# Reshaping a minibinder against an S-layer homology domain protein

How can a pair of helices cover a greasy patch of protein while accommodating the charged side chains and exposed backbone around it? That is the problem posed by this site on an S-layer homology domain-containing protein from Agathobaculum butyriciproducens.

Target sequence: MIGNKAVYAGWKAAGMPDMLNGDDHFAYIVGYSDKTVHPQNGITRVAVATIFFRLLTDKVRDANSTLTNNYSDISRGIWYDHAVSTLSKMGIVKGDSHGRFGPNAPITCAEAMTLIDRVLNRLPESRDDLLNGMIQWSDNTDTSKWYYLVVQEAANSHYDDIKSDHHEKWTKLRDTRDWTQVEK

Starting 65-residue binder: MSREERRRERRRERRERLSPVIEMAESFYGLEARKDPNSPEARRARRYLRRAVEEVLDELDAHDQ

Modelled complex:
């Protein structure tokens, strides 16, 4: 263990808060029915909130679950209500001075995933760290793209080991979690 | 505008666009640190997040050029 193992109250070895699940590598990006993931599309503040809602540990998510928020621009029953409401109750997201949740300017999904994977320490080093049976997203087939590994990591559920250089190696594929069960 | 000024402006714009991820990550770290915000653990975690953000920005900037 070098440099990243600091397991103290409330913090994981990489300095990640205990409330975030860095141990289970479920896909937090669920592709479209046509087998696309759209890595170059924009991503909104709401989509980022939904991703972090998926990445909460089950214990923390269950303990803070709510459908109640005070934002004037979020309707009850909209698909992201549960995620935004829960993160708002936790103090992770806040509204502006006018009580609106509001989106920020978009970044690409690949750019967001790069930081999210870094925060979670979900970092394969090369294609040799992945597995052949993984989902082949039709718009993420060019292995020379800078975002190739980041997108495959975000959109494939797997088990892993951490290598001595702190990159991961996928050890076995697993079924993608059905996030609708926790988001509805 | 010089080459260096353009590079700085693009990085600032990218940081602003990435702000939803940065701000939410910072909030998670801040919430965890609330019990003892001056602890060595909390200070290390804040440094780690700051370093991670800068390293990701460096990586993304390299992909533009």
């Amino acid at each position: 263990m070098i440099g990243n193992k600091a397991v103290y109250a409330g913090w994981k070895a990489a300095g990640m808060p205990d409330m975030l699940n860095g141990d289970d590598h479920f896909a937090y990006i669920v592709g479209y029915s046509d087998k696309t993931v759209h890595p170059q599309n924009g991503i909104t503040r709401v989509a980022v909130a939904t991703i972090f809602f998926r990445l909460l540990t089950d214990k923390v998510r269950d303990a803070n679950s709510t459908l109640t928020n005070n934002y004037s621009d979020i309707s009850r029953g909209i698909w992201y209500d549960h995620a935004v409401s829960t993160l708002s109750k936790m103090g992770i997201v806040k509204g502006d001075s006018h009580g609106r949740f509001g989106p920020n300017a978009p970044i690409t999904c690949a750019e967001a995933m790069t930081l999210i994977d870094r925060v979670l320490n979900r970092l394969p080093e090369s294609r040799d760290d992945l597995l052949n049976g993984m989902i082949q997203w039709s718009d993420n087939t060019d292995t020379s793209k800078w975002y190739y590994l980041v997108v495959q990591e975000a959109a494939n559920s797997h088990y892993d080991d951490i290598k001595s250089d702190h990159h991961e190696k996928w050890t076995k594929l697993r079924d993608t979690r059905d996030w609708t069960q926790v988001e509805k | 505008m010089s080459r260096e000024e353009r590079r700085r402006e693009r990085r600032r714009e990218r940081r602003e666009r990435l702000s939803p991820v940065i701000e939410m990550a910072e909030s998670f770290y801040g919430l965890e640190a609330r019990k003892d915000p001056n602890s060595p653990e909390a200070r290390r975690a804040r440094r780690y997040l700051r370093r991670a953000v800068e390293e990701v920005l460096d990586e993304l900037d390299a992909h533009d050029q």

All structures and outcomes here are computed, not measured, with each effect judged by comparing predicted interfaces. Every step mutates the running best, initially the starting binder, and only improvements are carried forward.

## Step 1: p.Tyr29Phe, p.Glu32Tyr, p.Ala45Val and p.Glu55Ala

On binder helix 1, Tyr29 and Glu32 both touch target Trp11 and Pro17. On helix 2, Ala45 meets target Trp11 and Gly15, while Glu55 forms a salt bridge with target Arg118. Together, the mutations are predicted to impair binding. The bridge disappears, Val45 has no stable partner and Tyr32 keeps only target Pro17, but no single mutation can be blamed.

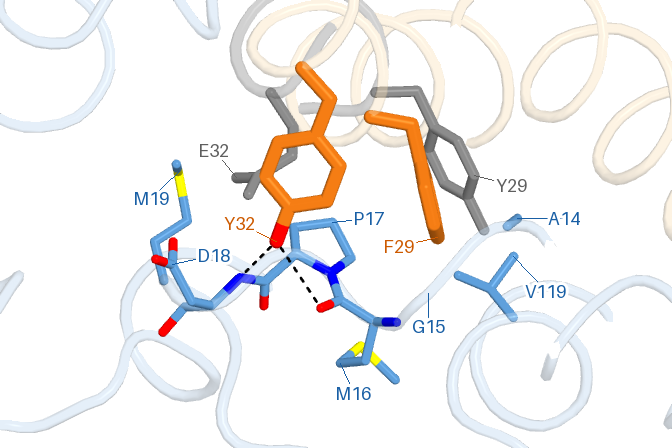
Mutations p.Glu32Tyr and p.Tyr29Phe near target Pro17, Met19 and Val119, with old side chains gray, new ones orange and target residues blue. Each close-up shows one of several predicted models, with close polar atoms joined by dashes; some don't hold up in repeat predictions, and the text doesn't count them.

## Step 2: p.Ala45Leu

Binder Ala45 lies against target Trp11 and Gly15. With leucine, the modelled interaction is essentially unchanged. The larger side chain touches only target Gly15, so its bulk apparently finds little to fill.

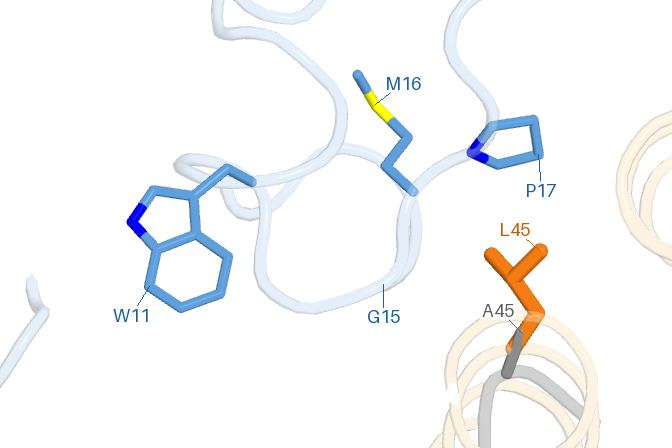
Mutation p.Ala45Leu near target Trp11 and Gly15.

## Step 3: p.Leu31Met

Leu31, on binder helix 1, rests on target Met19. Predicted binding holds steady. Methionine also reaches target Met90 and Ile92, but contacts lost elsewhere may offset this.

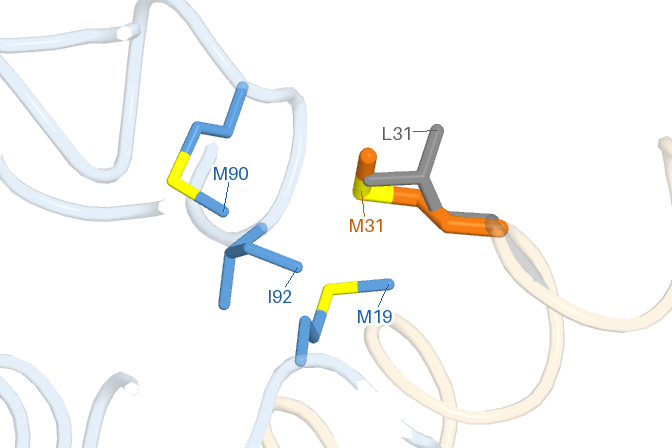
Mutation p.Leu31Met with target Met19, Met90 and Ile92.

## Step 4: p.Ile22Leu, p.Ser27Glu, p.Glu41Asp and p.Leu60Arg

Binder Ile22 grazes target Leu115, Ser27 hydrogen-bonds to the backbone of target Ile92, Glu41 touches target Tyr8, and Leu60 lies against target Glu111, Thr114 and Trp146. By the model, this variant is far less likely to bind. It cannot be placed reliably on the target. Putting charges at packed positions 27 and 60 is a plausible cause, though neither is isolated.

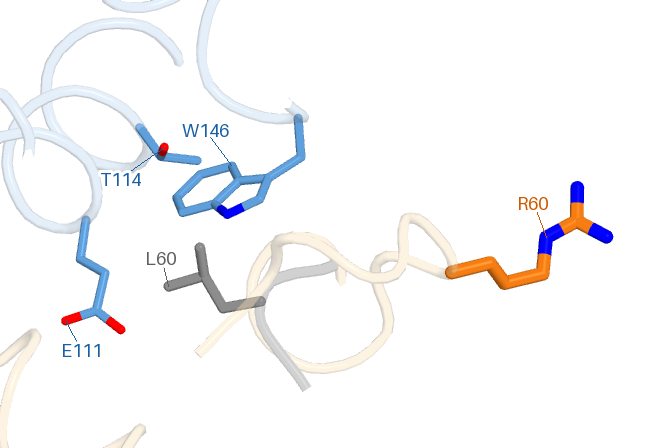
Mutation p.Leu60Arg, overlaid on the earlier pose, near target Glu111, Thr114 and Trp146.

## Step 5: p.Arg14Tyr

Arg14, on binder helix 1, forms a salt bridge with target Glu111. The modelled interface fares about the same. Tyrosine only brushes that glutamate, suggesting the bridge is dispensable here.

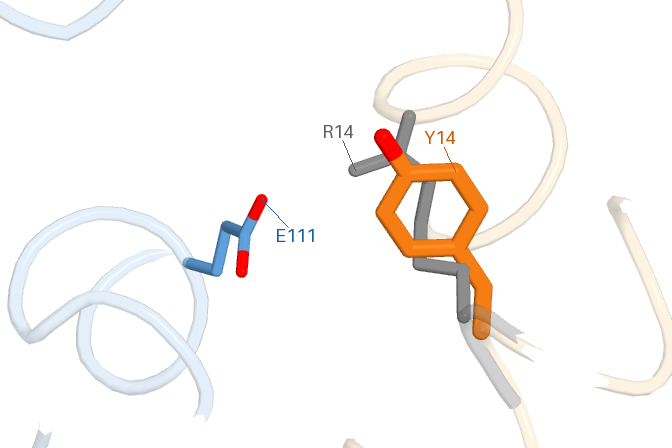
Mutation p.Arg14Tyr beside target Glu111.

## Step 6: p.Ser27Ile

Binder Ser27 nestles against target Ile92 and bonds to its backbone. Isoleucine is predicted to impair binding severely. No trustworthy pose emerges, probably because the branched side chain needs more room and cannot make the hydrogen bond.

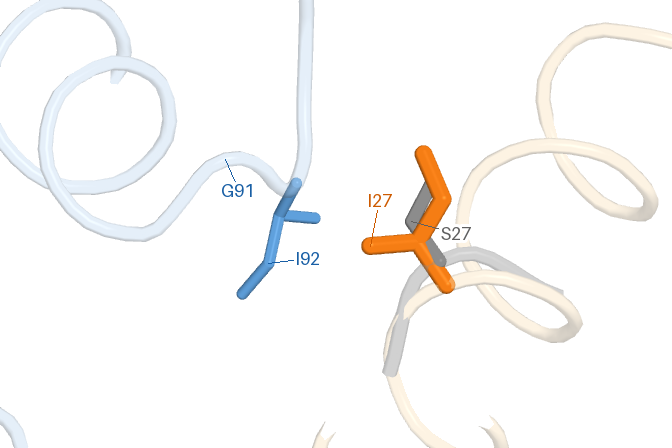
Mutation p.Ser27Ile beside target Gly91 and Ile92.

## Step 7: p.Ser19Ala

Ser19, on binder helix 1, skims target Asn104. The variant is about as likely to bind, by the model. Alanine has no lasting contact, so this hydroxyl seems to contribute little.

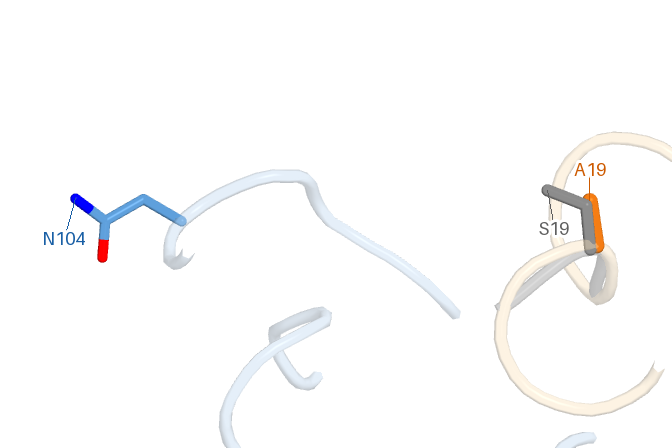
Mutation p.Ser19Ala near target Asn104.

## Step 8: p.Glu23Gln, p.Phe28Ala, p.Leu31Phe and p.Glu32Asp

Binder Phe28 sits among target Met19, Leu20, Phe52, Leu56 and Ile92. Its helix 1 neighbours Leu31 and Glu32 also touch that methionine, while Glu23 has no regular partner. The modelled interaction gets weaker. Ala28 retains only target Met19, Asp32 lies near the like-charged target Asp18, and binder Ser27 loses its hydrogen bond. Removing the aromatic ring may be costly, but the mutations cannot be separated.

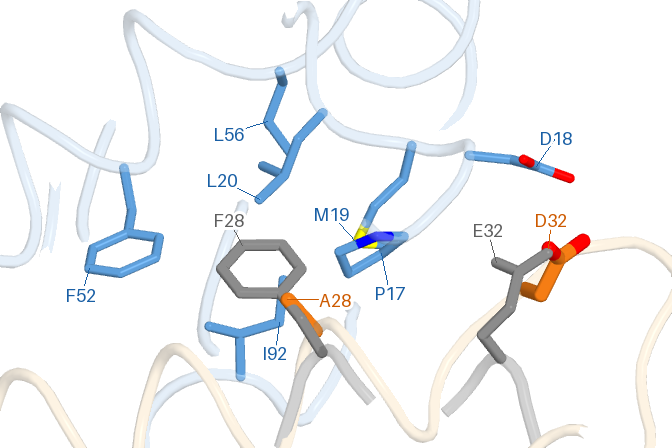
Mutations p.Phe28Ala and p.Glu32Asp with target Asp18, Met19, Phe52 and Ile92.

## Step 9: p.Ser27Tyr

Tyrosine replaces the binder serine that bonds to target Ile92. The modelled interface deteriorates sharply, leaving no dependable pose. A hydroxyl alone seems insufficient: all the replacements tried here are larger than serine and probably crowd the target loop.

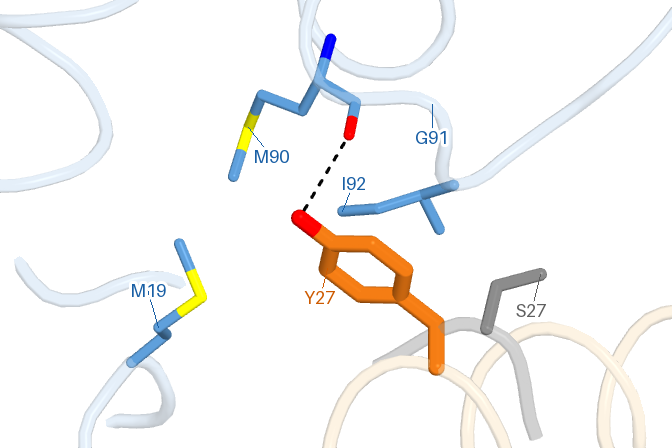
Mutation p.Ser27Tyr near target Met90, Gly91 and Ile92.

## Step 10: p.Val21Ala

Val21, on binder helix 1, contacts target Val48, Phe52, Ala112 and Leu115. Predicted binding stays level. Alanine makes only glancing contacts, so a residue with many neighbours is not necessarily essential.

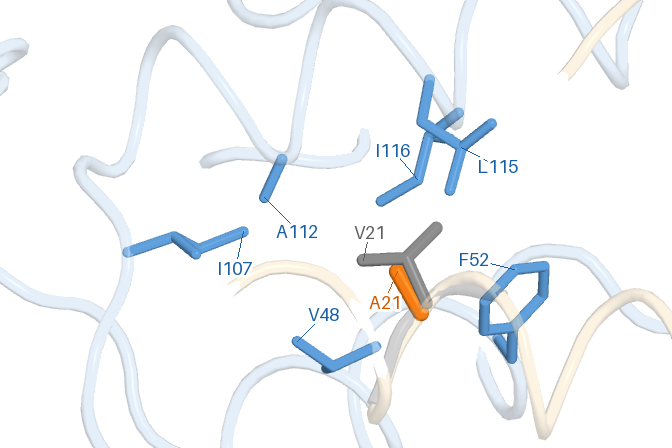
Mutation p.Val21Ala among target Val48, Phe52, Ala112 and Leu115.

## Step 11: p.Tyr29Phe

Binder Tyr29 leans on target Trp11 and Pro17. Removing its hydroxyl is predicted to improve binding, giving a new running best. Phenylalanine adds target Met16, and binder Tyr48 gains a hydrogen bond to the backbone of target Val119. A plain ring probably suits these nonpolar surroundings, a benefit apparently masked by the other mutations in step 1.

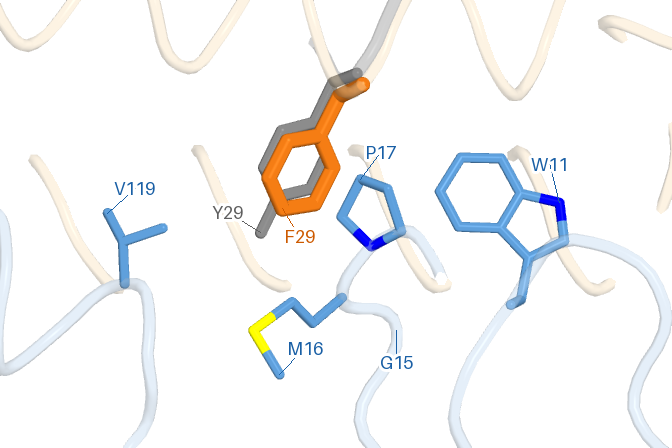
Mutation p.Tyr29Phe with target Trp11, Met16, Pro17 and Val119.

## Step 12: p.Arg14Met

Binder Arg14 pairs with target Glu111. With methionine, the modelled interaction weakens. The new side chain touches the glutamate without balancing its charge. Since tyrosine is tolerated in step 5, the lost bridge cannot be the whole explanation; side-chain character or the changed background may matter.

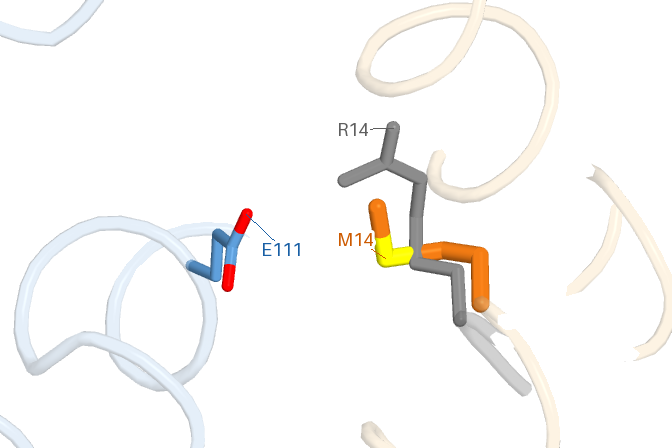
Mutation p.Arg14Met beside target Glu111.

## Step 13: p.Glu13Arg

Glu13, on binder helix 1, has no consistent target partner. The charge reversal makes binding more likely, by the model, and joins the running best. Arginine has no partner either, so contacts do not explain the gain.

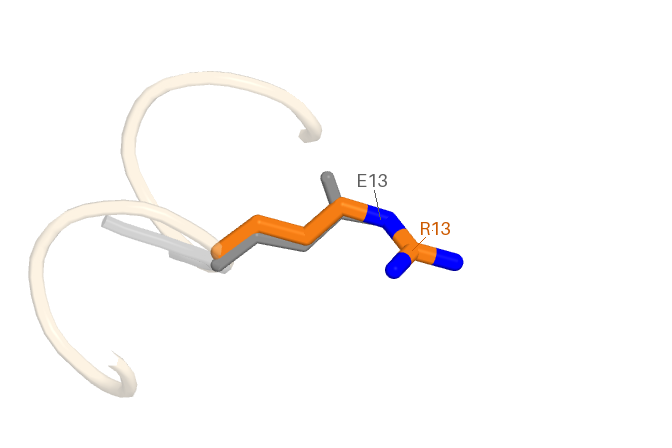
Mutation p.Glu13Arg, with no target residue close enough to draw.

## Step 14: p.Glu55Arg

Binder Glu55 forms a salt bridge with target Arg118. The modelled interaction gets much weaker. Arg55 now presses against that arginine, and exchanging attraction for repulsion is the likely cost in this setting.

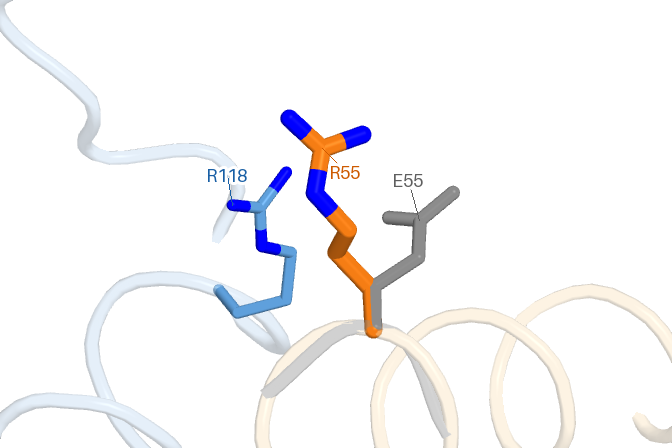
Mutation p.Glu55Arg beside target Arg118.

## Step 15: p.Gly30Ile

Gly30, on binder helix 1, makes no sustained target contact. The model finds the variant far less likely to bind. Isoleucine also stays clear of the target, and the contacts offer no clear explanation.

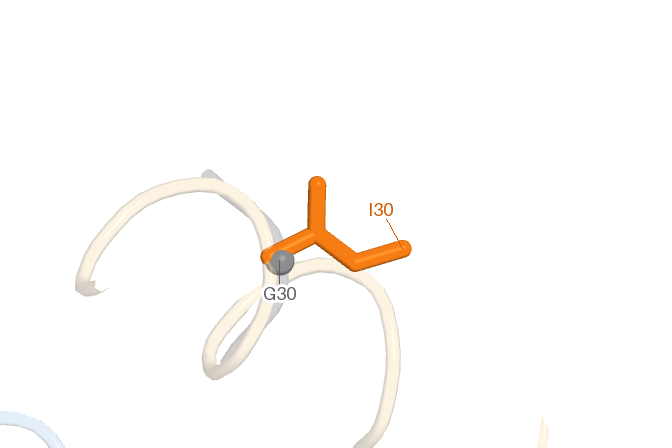
Mutation p.Gly30Ile, with no target residue near enough to show.

## Step 16: p.Phe29Tyr

Binder Phe29 now touches target Trp11, Met16, Pro17 and Val119. Restoring the hydroxyl is predicted to impair binding. Tyrosine loses target Met16 and Val119, and binder Tyr48 loses its backbone hydrogen bond. This mirrors step 11 and supports a preference for a nonpolar ring.

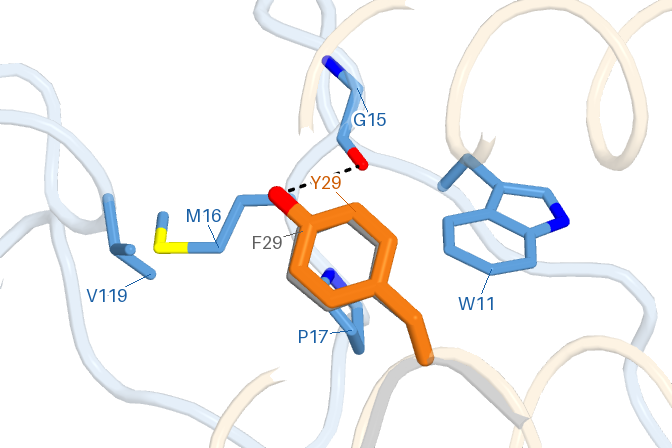
Mutation p.Phe29Tyr with target Trp11, Met16, Pro17 and Val119.

## Step 17: p.Pro20Trp, p.Gly30Ile, p.Glu55Arg and p.Val56Ala

On binder helix 1, Pro20 touches target Val48 and Gly30 has no partner. On helix 2, Glu55 pairs with target Arg118, and Val56 meets target Thr114, Leu115 and Arg118. The modelled interface improves, and all four mutations enter the running best.

Trp20 spreads across target Arg45, Val48, Asn104 and Ile107 and hydrogen-bonds to the backbone of target Ala105. Ala56 keeps valine's partners, Ile30 remains unengaged, and Arg55 still faces a like charge. Tryptophan's contacts may outweigh two mutations that are each harmful alone, or the smaller alanine may ease the fit; neither is tested separately.

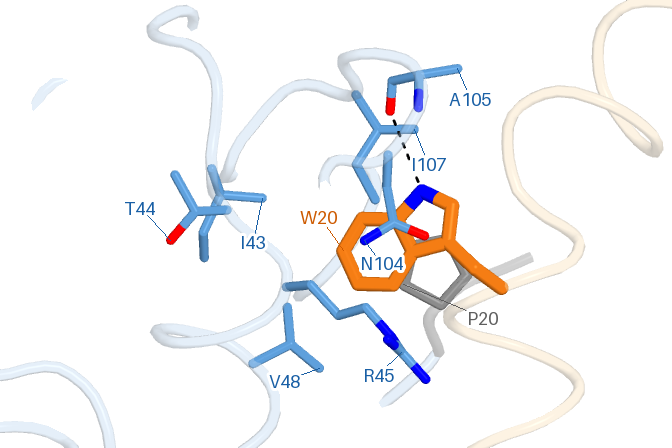
Mutation p.Pro20Trp among target Arg45, Val48, Asn104, Ala105 and Ile107.

## Step 18: p.Leu49Ile

Leu49, on binder helix 2, just reaches target Val119. The modelled interaction gets stronger, and the mutation is kept. Isoleucine makes similarly faint contact, leaving the gain unexplained.

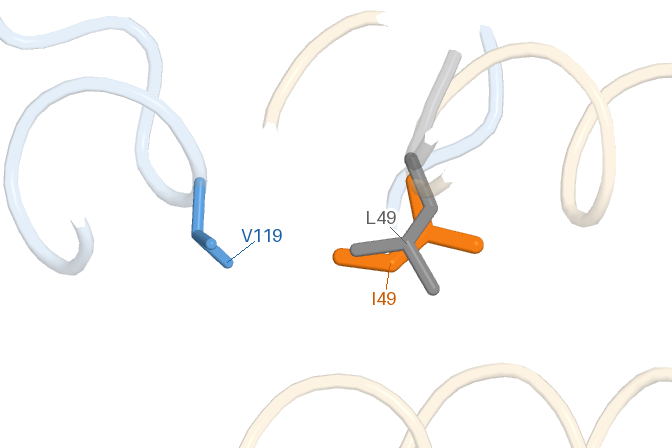
Mutation p.Leu49Ile near target Val119.

## The resulting binder

The overall best comes from step 18 and is, by the model, far more likely to bind than the start. It carries p.Glu13Arg, p.Pro20Trp, p.Tyr29Phe, p.Gly30Ile, p.Leu49Ile, p.Glu55Arg and p.Val56Ala.

Final sequence: MSREERRRERRRRRRERLSWVIEMAESFFILEARKDPNSPEARRARRYIRRAVERALDELDAHDQ

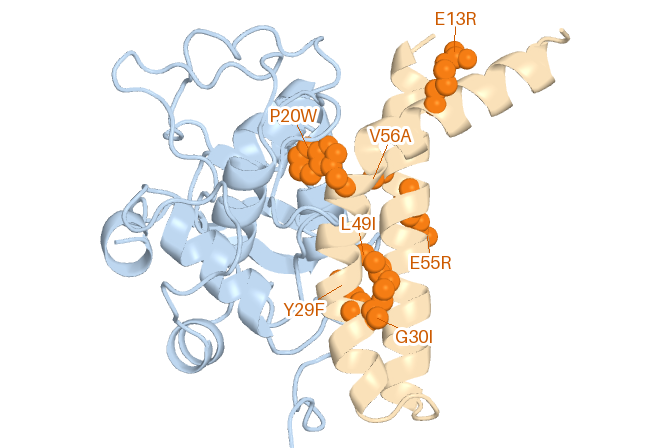
The final complex, with the target pale blue, the binder pale orange and mutated side chains as orange spheres.

## What this target wants from a binder

The predictions favor a nonpolar face on binder helix 1: Trp20 near target Val48 and Ile107, Met24 and Phe28 around target Phe52, and phenylalanine rather than tyrosine at 29. They also favor hydrogen bonds to the target backbone, made by binder Trp20, Tyr48 and especially the small Ser27. On helix 2, Ala56 and Leu60 cover the surface around target Thr114. Binder Arg14 and Arg17 pair with target Glu111, and binder Glu59 with target Arg118. Binder Arg13 and Ile49 are preferred for unclear reasons.

The predictions argue against bulk at binder position 27, methionine at 14 and, less certainly, losing the ring at 28. Ile30 and Arg55 are strongly disfavored as single mutations, so their presence in the final binder supports only the combination in which they arrive.